# A minibinder against bacterial dihydrofolate reductase

The binder covers a surface of bacterial dihydrofolate reductase made mostly of loops. One loop region carries an aspartate and a run of residues that includes a tryptophan and exposed histidines, a second offers backbone for strand pairing, and a neighbouring turn leads into a strand.

Target sequence: MQALSLIVAHADNRVIGHNNQLPWHLPEDLKRFKQLTMGHHIIMGRKTYESLGRLLPGRTTVIVTRDTEYTVEGAKVVHSLPQALAACAGDEEPFLIGGAEMYAQGLPYVTRLYITRVYAHVGGDAFFPEIEMHEWELVSEEGHTSENGLHYSDMVYQRR

Starting binder, 85 residues: MEKILKKLKKAVKEYGLDTKENLKKVKKELEKHYKEAKKVFKKAPPGYNYVFNIKLKSKDGKSYLVIVQINKADMKAIILIEKLN

Modelled complex:
């Protein structure tokens, strides 16, 4: 089976976004995201790509959309999650990076979770799906406090 | 809420974003989220945070993200504004 990792930052109420933007200022998490994903494929929905507004250097962008006419120079555009996984062939650790619909569709294929748990309630409109914690083993957990006072933990889970 | 609104309006003005449309949006969004924050804070631990954002556009069409972080302990807010493009 192709290895697939998922990376997400979500609040206590599972919010991951609002108005197609991250709802918090957490540059420490962006740095970790970059470090983990560098050199790999990053799989995302069209809305997530458009929120980024650019290709991320050193990563190979895979965009999943139902729009058969959608193209982005420098990115792989596909029309289903199975097509996205096929486009990542040869990558030891492709990353699913969102949004909410992509997380829900992709979870059955994921073997490792990189979760930043932000210990706050966040007003937002996009949510990370509930997961069955019995299916996952916590491999590491490290707590932090951001420069603006948000408490968060970097958590890594492996599928049992 | 009025203290947070004053602070928010001041921050928006400092970024040159204080159009009638933007100030109306800021007030509407703060009223909505402040009410929700009070509800959430009833059962929250001390010092808990409620966070939300507001997307604003400048007169020349550039987008900005206003992030508001309200703390349960004093009901005061940290306000951050980031240019999106």
């Amino acid at each position: 089976m192709q290895a697939l990792s998922l990376i997400v930052a979500h609040a206590d109420n599972r919010v991951i976004g609002h108005n197609n933007q991250l709802p918090w200022h957490l540059p420490e998490d962006l740095k970790r995201f970059k470090q983990l994903t560098m050199g790999h494929h990053i799989i995302m929905g069209r809305k997530t790509y458009e929120s980024l507004g650019r290709l991320l250097p050193g990563r190979t962008t895979v965009i999943v959309t139902r729009d058969t006419e959608y193209t982005v120079e420098g990115a792989k555009v596909v029309h289903s999650l199975p097509q996205a996984l096929a486009a990542c062939a040869g990558d030891e650790e492709p990353f699913l990076i969102g949004g909410a619909e992509m997380y829900a569709q992709g979870l059955p294929y994921v073997t490792r979770l990189y979760i930043t748990r932000v210990y706050a309630h966040v007003g937002g409109d996009a949510f990370f799906p509930e997961i069955e914690m019995h299916e996952w083993e916590l491999v590491s957990e490290e707590g932090h406090t951001s420069e603006n006072g948000l408490h968060y933990s970097d958590m890594v889970y492996q599928r049992r | 809420m009025e203290k947070i609104l004053k602070k928010l309006k001041k921050a928006v003005k400092e970024y040159g974003l204080d159009t009638k449309e933007n100030l109306k949006k800021v007030k509407k969004e703060l009223e909505k989220h402040y009410k929700e924050a009070k509800k959430v804070f009833k059962k929250a631990p001390p010092g808990y945070n409620y966070v939300f954002n507001i997307k604003l556009k400048s007169k020349d069409g550039k987008s900005y993200l206003v992030i508001v972080q309200i703390n349960k302990a004093d009901m005061k807010a940290i306000i951050l504004i980031e240019k999106l493009n």

The binder presents three strands to this surface. Strand 1 pairs with the backbone of target H121 and G123, while strands 2 and 3 face target Q21 to H25 and N148 to L150. All structures and outcomes here come from computation, and nothing has been measured. Each trial makes one edit to the running best, initially the starting binder.

## Strand 3 and the loop before strand 1

Trial 1. The L80F variant of the binder gains predicted affinity. On strand 3, leucine packs against target H25, whereas phenylalanine touches both H25 and N148, probably because its broad ring can span them. Elsewhere, binder V51 meets target W24, K55 meets N19, and N53 adds a hydrogen bond to the H18 backbone. L80F is carried forward into the running best.

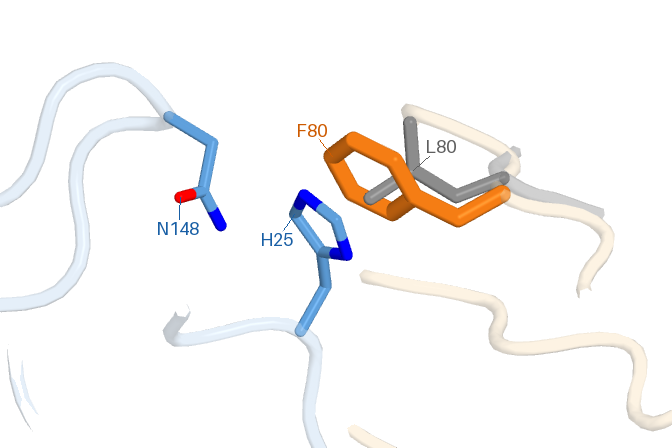
L80F beside target H25 and N148, with the old side chain gray, the new one orange and target residues blue. These views use one predicted model apiece and draw its polar contacts as dashes; the discussion ignores those that don't recur across predictions.

Trial 2. Flag on Y48F: a large predicted affinity loss. Binder Y48, in the loop before strand 1, packs against target D12, Y119, A120 and H121, and hydrogen bonds to D12 and the backbones of A120 and H121. Phenylalanine keeps the packing but makes none of those bonds, which suggests that the tyrosine hydroxyl matters. Binder N53 and K55 also lose contacts.

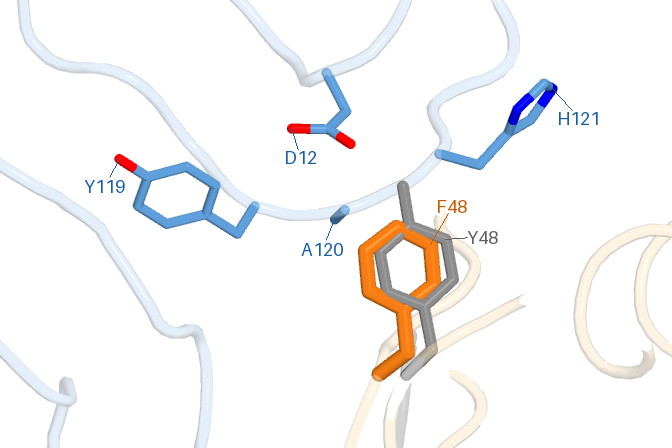
Y48F with target D12, Y119, A120 and H121.

Trial 3. After Y48D, the binder is predicted to hold the target far more loosely than the running best does. Aspartate trades all of tyrosine's contacts for a hydrogen bond to target H121. It is probably too short to fill the site, and its negative charge may sit poorly near target D12.

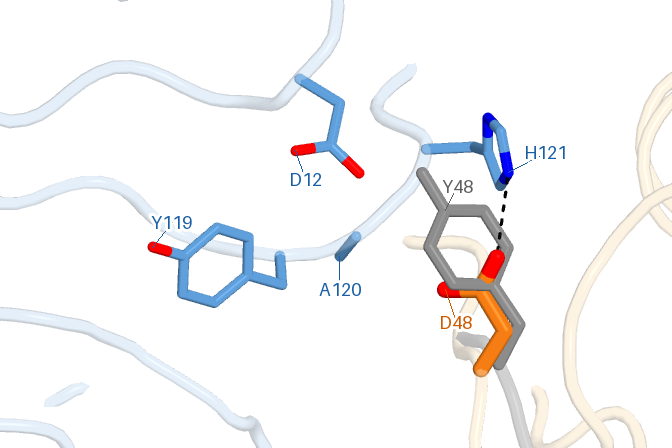
Y48D shown against target D12, Y119, A120 and H121.

## Strand 1 and its neighbour on strand 2

Trial 4. With F52R in place, the target is engaged worse in the model than by the running best. Binder F52 only grazes target P23 and G123. Arginine hydrogen bonds to H121 and packs against G123, but binder Y50 loses its contact with H121, and V51 shifts from W24 to V122. The new bond may not repay this disturbance of its neighbours.

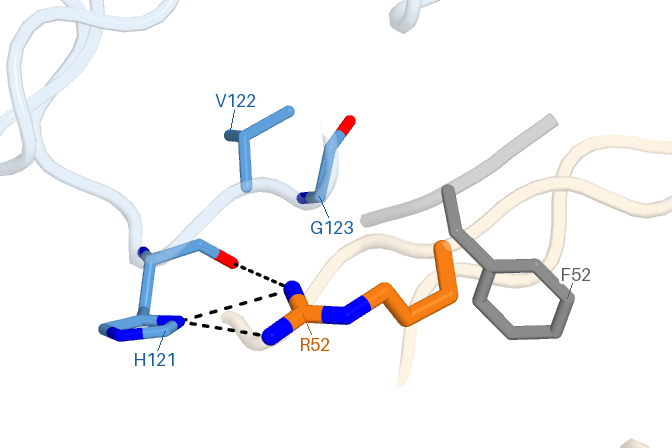
F52R near target H121, V122 and G123.

Trial 5. Think of V51I as a neutral edit for predicted binding. Binder V51 packs against target W24 and pairs through its backbone with H121 and G123. Isoleucine keeps all this and also reaches A120, V122 and L150, while binder N53 changes hydrogen bond partners. There seems to be room for an extra carbon, but no net reward, and valine stays.

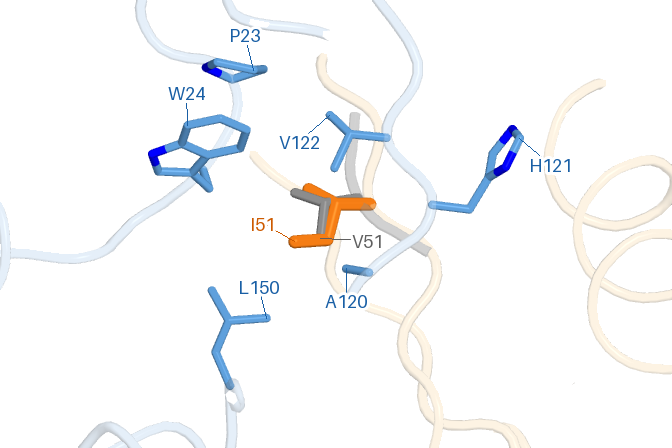
V51I among target P23, W24, A120, H121, V122 and L150.

Trial 6. Introducing L65K into the binder leaves its predicted affinity about unchanged. On strand 2, lysine packs against target Q21 as leucine does and adds a hydrogen bond to the L22 backbone. Binder N53 meanwhile gives up its bonds to N19 and the H18 and L22 backbones, bonding to the H18 side chain instead. The exchanges may cancel, and the edit is not kept.

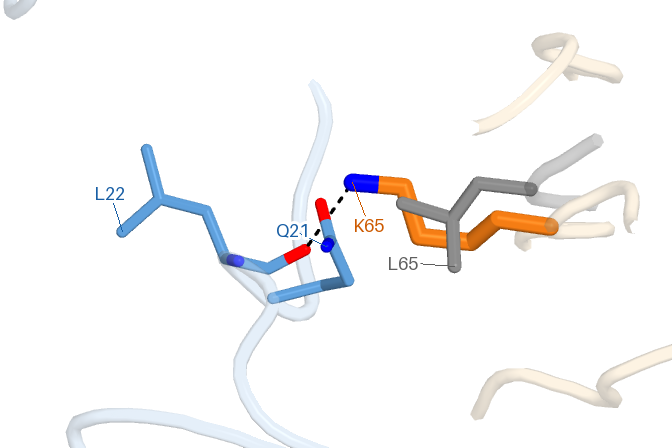
L65K next to target Q21 and L22.

## The contacts with target D12 and H18

Trial 7. The Y48N variant loses much of its predicted affinity. Asparagine keeps a hydrogen bond to target D12, but not the packing or the bonds to the A120 and H121 backbones. Neither a ring alone nor a short polar group replaces tyrosine, so the site appears to need both the ring and the hydroxyl.

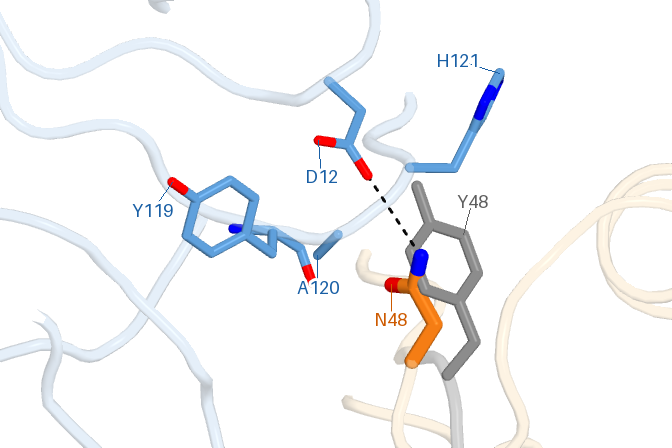
Y48N facing target D12, Y119, A120 and H121.

Trial 8. Flag on N53H: a large affinity loss is predicted. Binder N53, on strand 1, packs against target H18 and hydrogen bonds to N19 and the H18 and L22 backbones. Histidine retains only the H18 contacts, and binder K55 loses touch with N19. Since the same bonds are lost without penalty in trials 5 and 6, the ring's bulk or shape is a likelier cause.

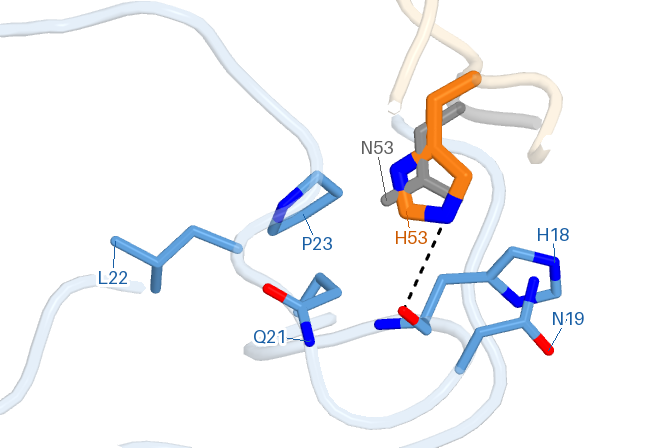
N53H beside target H18, N19, Q21, L22 and P23.

## Around target N148

Trial 9. After Q69Y, the binder is expected to hold on far more loosely than the running best does. On strand 2, binder Q69 hydrogen bonds to both the side chain and the backbone of target N148 and packs against L150. The tyrosine variant yields no reliable placement, so its contacts are unknown. A rigid ring plausibly cannot fit where the flexible amide does.

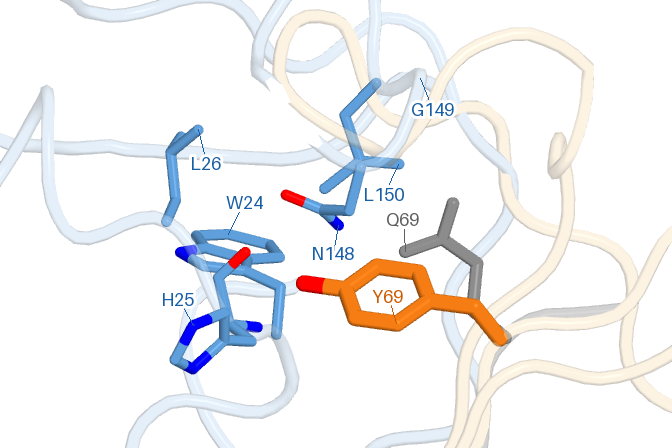
Q69Y laid onto the earlier design's pose, with target W24, H25, L26, N148, G149 and L150.

Trial 10. With I78Y in place, modelled engagement of the target is worse than with the running best. Binder I78, on strand 3, just brushes target N148. Tyrosine packs against it, while binder N53 loses its bond to the L22 backbone. These contacts do not clearly explain the decline.

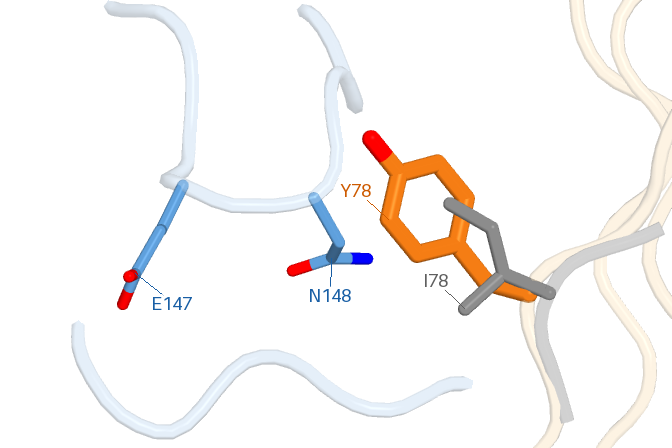
I78Y near target E147 and N148.

Trial 11. Think of F80Q as a downgrade to predicted binding. Glutamine still packs against target H25 and replaces the packing on N148 with a hydrogen bond. Binder Y48 loses contact with Y119, and V51 with W24. As phenylalanine outranks both leucine and glutamine, a flat aromatic face seems to suit this spot despite its polar partners.

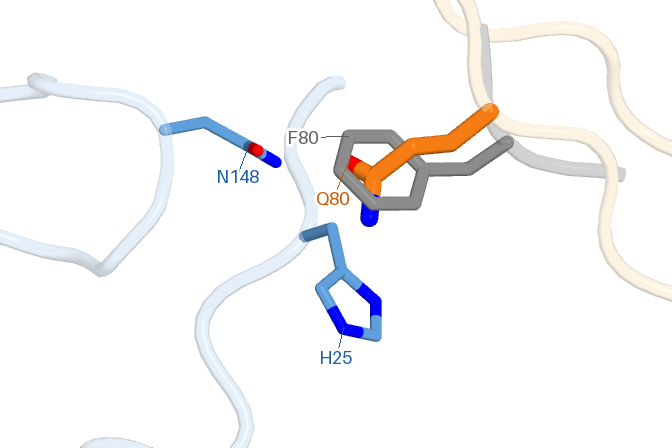
F80Q with target H25 and N148.

## Along strands 1 and 2

Trial 12. Introducing V51Y sharply decreases the binder's predicted affinity. Tyrosine keeps the backbone pairing and touches target W24, A120, V122 and L150, just as isoleucine does. However, binder Y48 loses its packing on Y119 and its bond to the A120 backbone, and N49 loses its bond to the G149 backbone. The larger side chain probably pushes this part of the binder out of place.

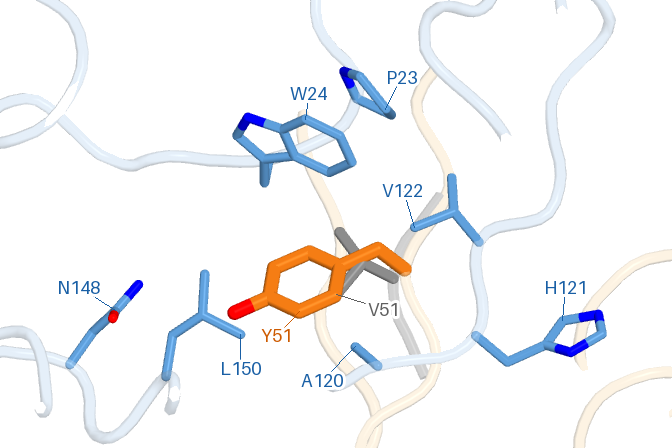
V51Y among target P23, W24, A120, H121, V122, N148 and L150.

Trial 13. The N53F variant suffers a large drop in predicted affinity. Phenylalanine packs against target H18 and P23 but makes none of asparagine's hydrogen bonds, and binder Y48, V51 and K55 all lose contacts. Together with N53H, this suggests that a ring fits poorly against this loop, whether polar or not.

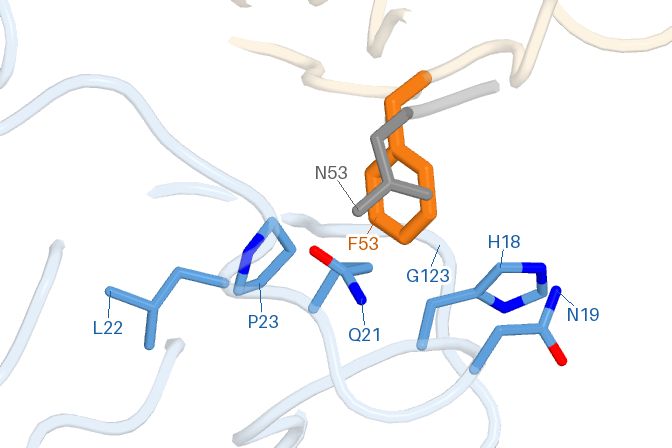
N53F beside target H18, N19, Q21, L22, P23 and G123.

Trial 14. Flag on I54N: little or no change in predicted affinity. Binder I54, on strand 1, scarcely reaches target N19, and asparagine makes no consistent contact, so the position probably contributes little to the interface. Binder N53 loses its bonds to N19 and the H18 and L22 backbones at no evident cost. Isoleucine stays.

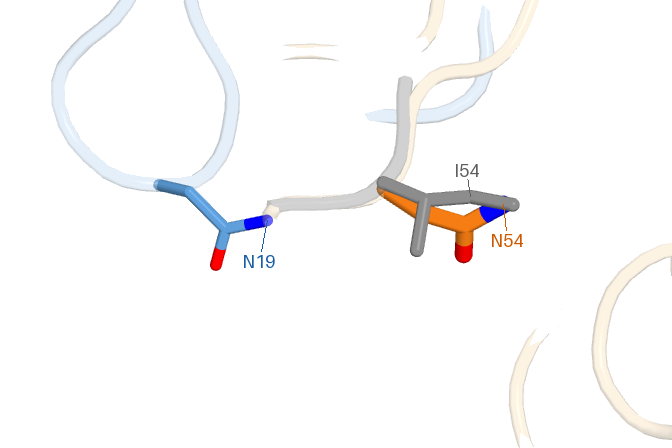
I54N near target N19.

Trial 15. After L65N, the binder is predicted to hold the target more tightly than the running best does. Like lysine, asparagine keeps the packing on target Q21 and bonds to the L22 backbone, and binder N53 switches partners in the same way. This time, binder N53 and I67 also pack against target P23. The shorter side chain may supply the bond while letting the sheet settle closer. L65N is carried forward.

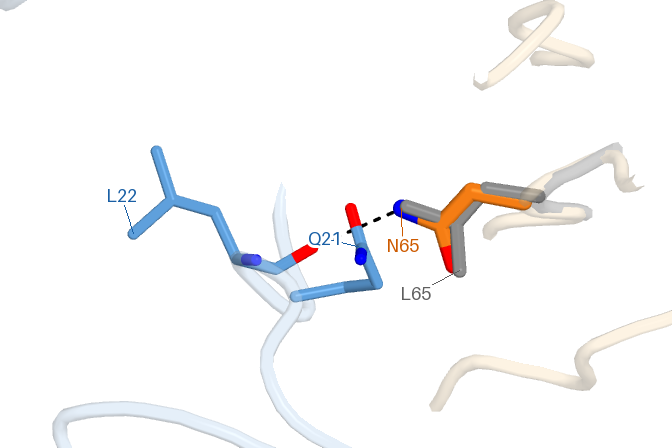
L65N next to target Q21 and L22.

## What the target wants from a binder

The best design overall combines L80F and L65N. It ranks above the starting binder, and its interface is predicted with confidence.

Final binder: MEKILKKLKKAVKEYGLDTKENLKKVKKELEKHYKEAKKVFKKAPPGYNYVFNIKLKSKDGKSYNVIVQINKADMKAIIFIEKLN

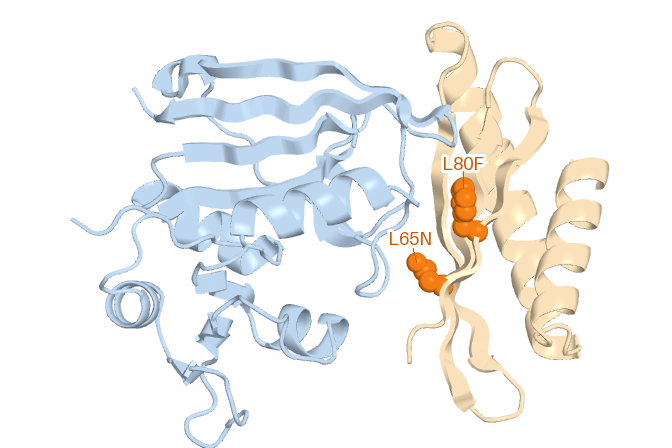
The whole final complex, with the target pale blue, the binder pale orange and the side chains that differ from the start as orange spheres.

The predictions favor a binder whose strand 1 pairs with target H121 and G123, held at one end by tyrosine at binder position 48, which both packs and hydrogen bonds around target D12 and Y119 to H121. Position 51 needs a compact hydrophobic side chain, valine or isoleucine, against target W24. Small amides are favored at binder 53, beside target H18, and at 65, where asparagine reaches the L22 backbone. Near target N148, the preferred pair is glutamine at binder 69 and phenylalanine at 80, which also covers H25.

The predictions disfavor aromatic rings at binder 51, 53, 69 and 78, arginine at 52, glutamine at 80, and every tested replacement of Y48. Additional contacts alone are a poor guide, since several edits add them while predicted binding stays level or falls.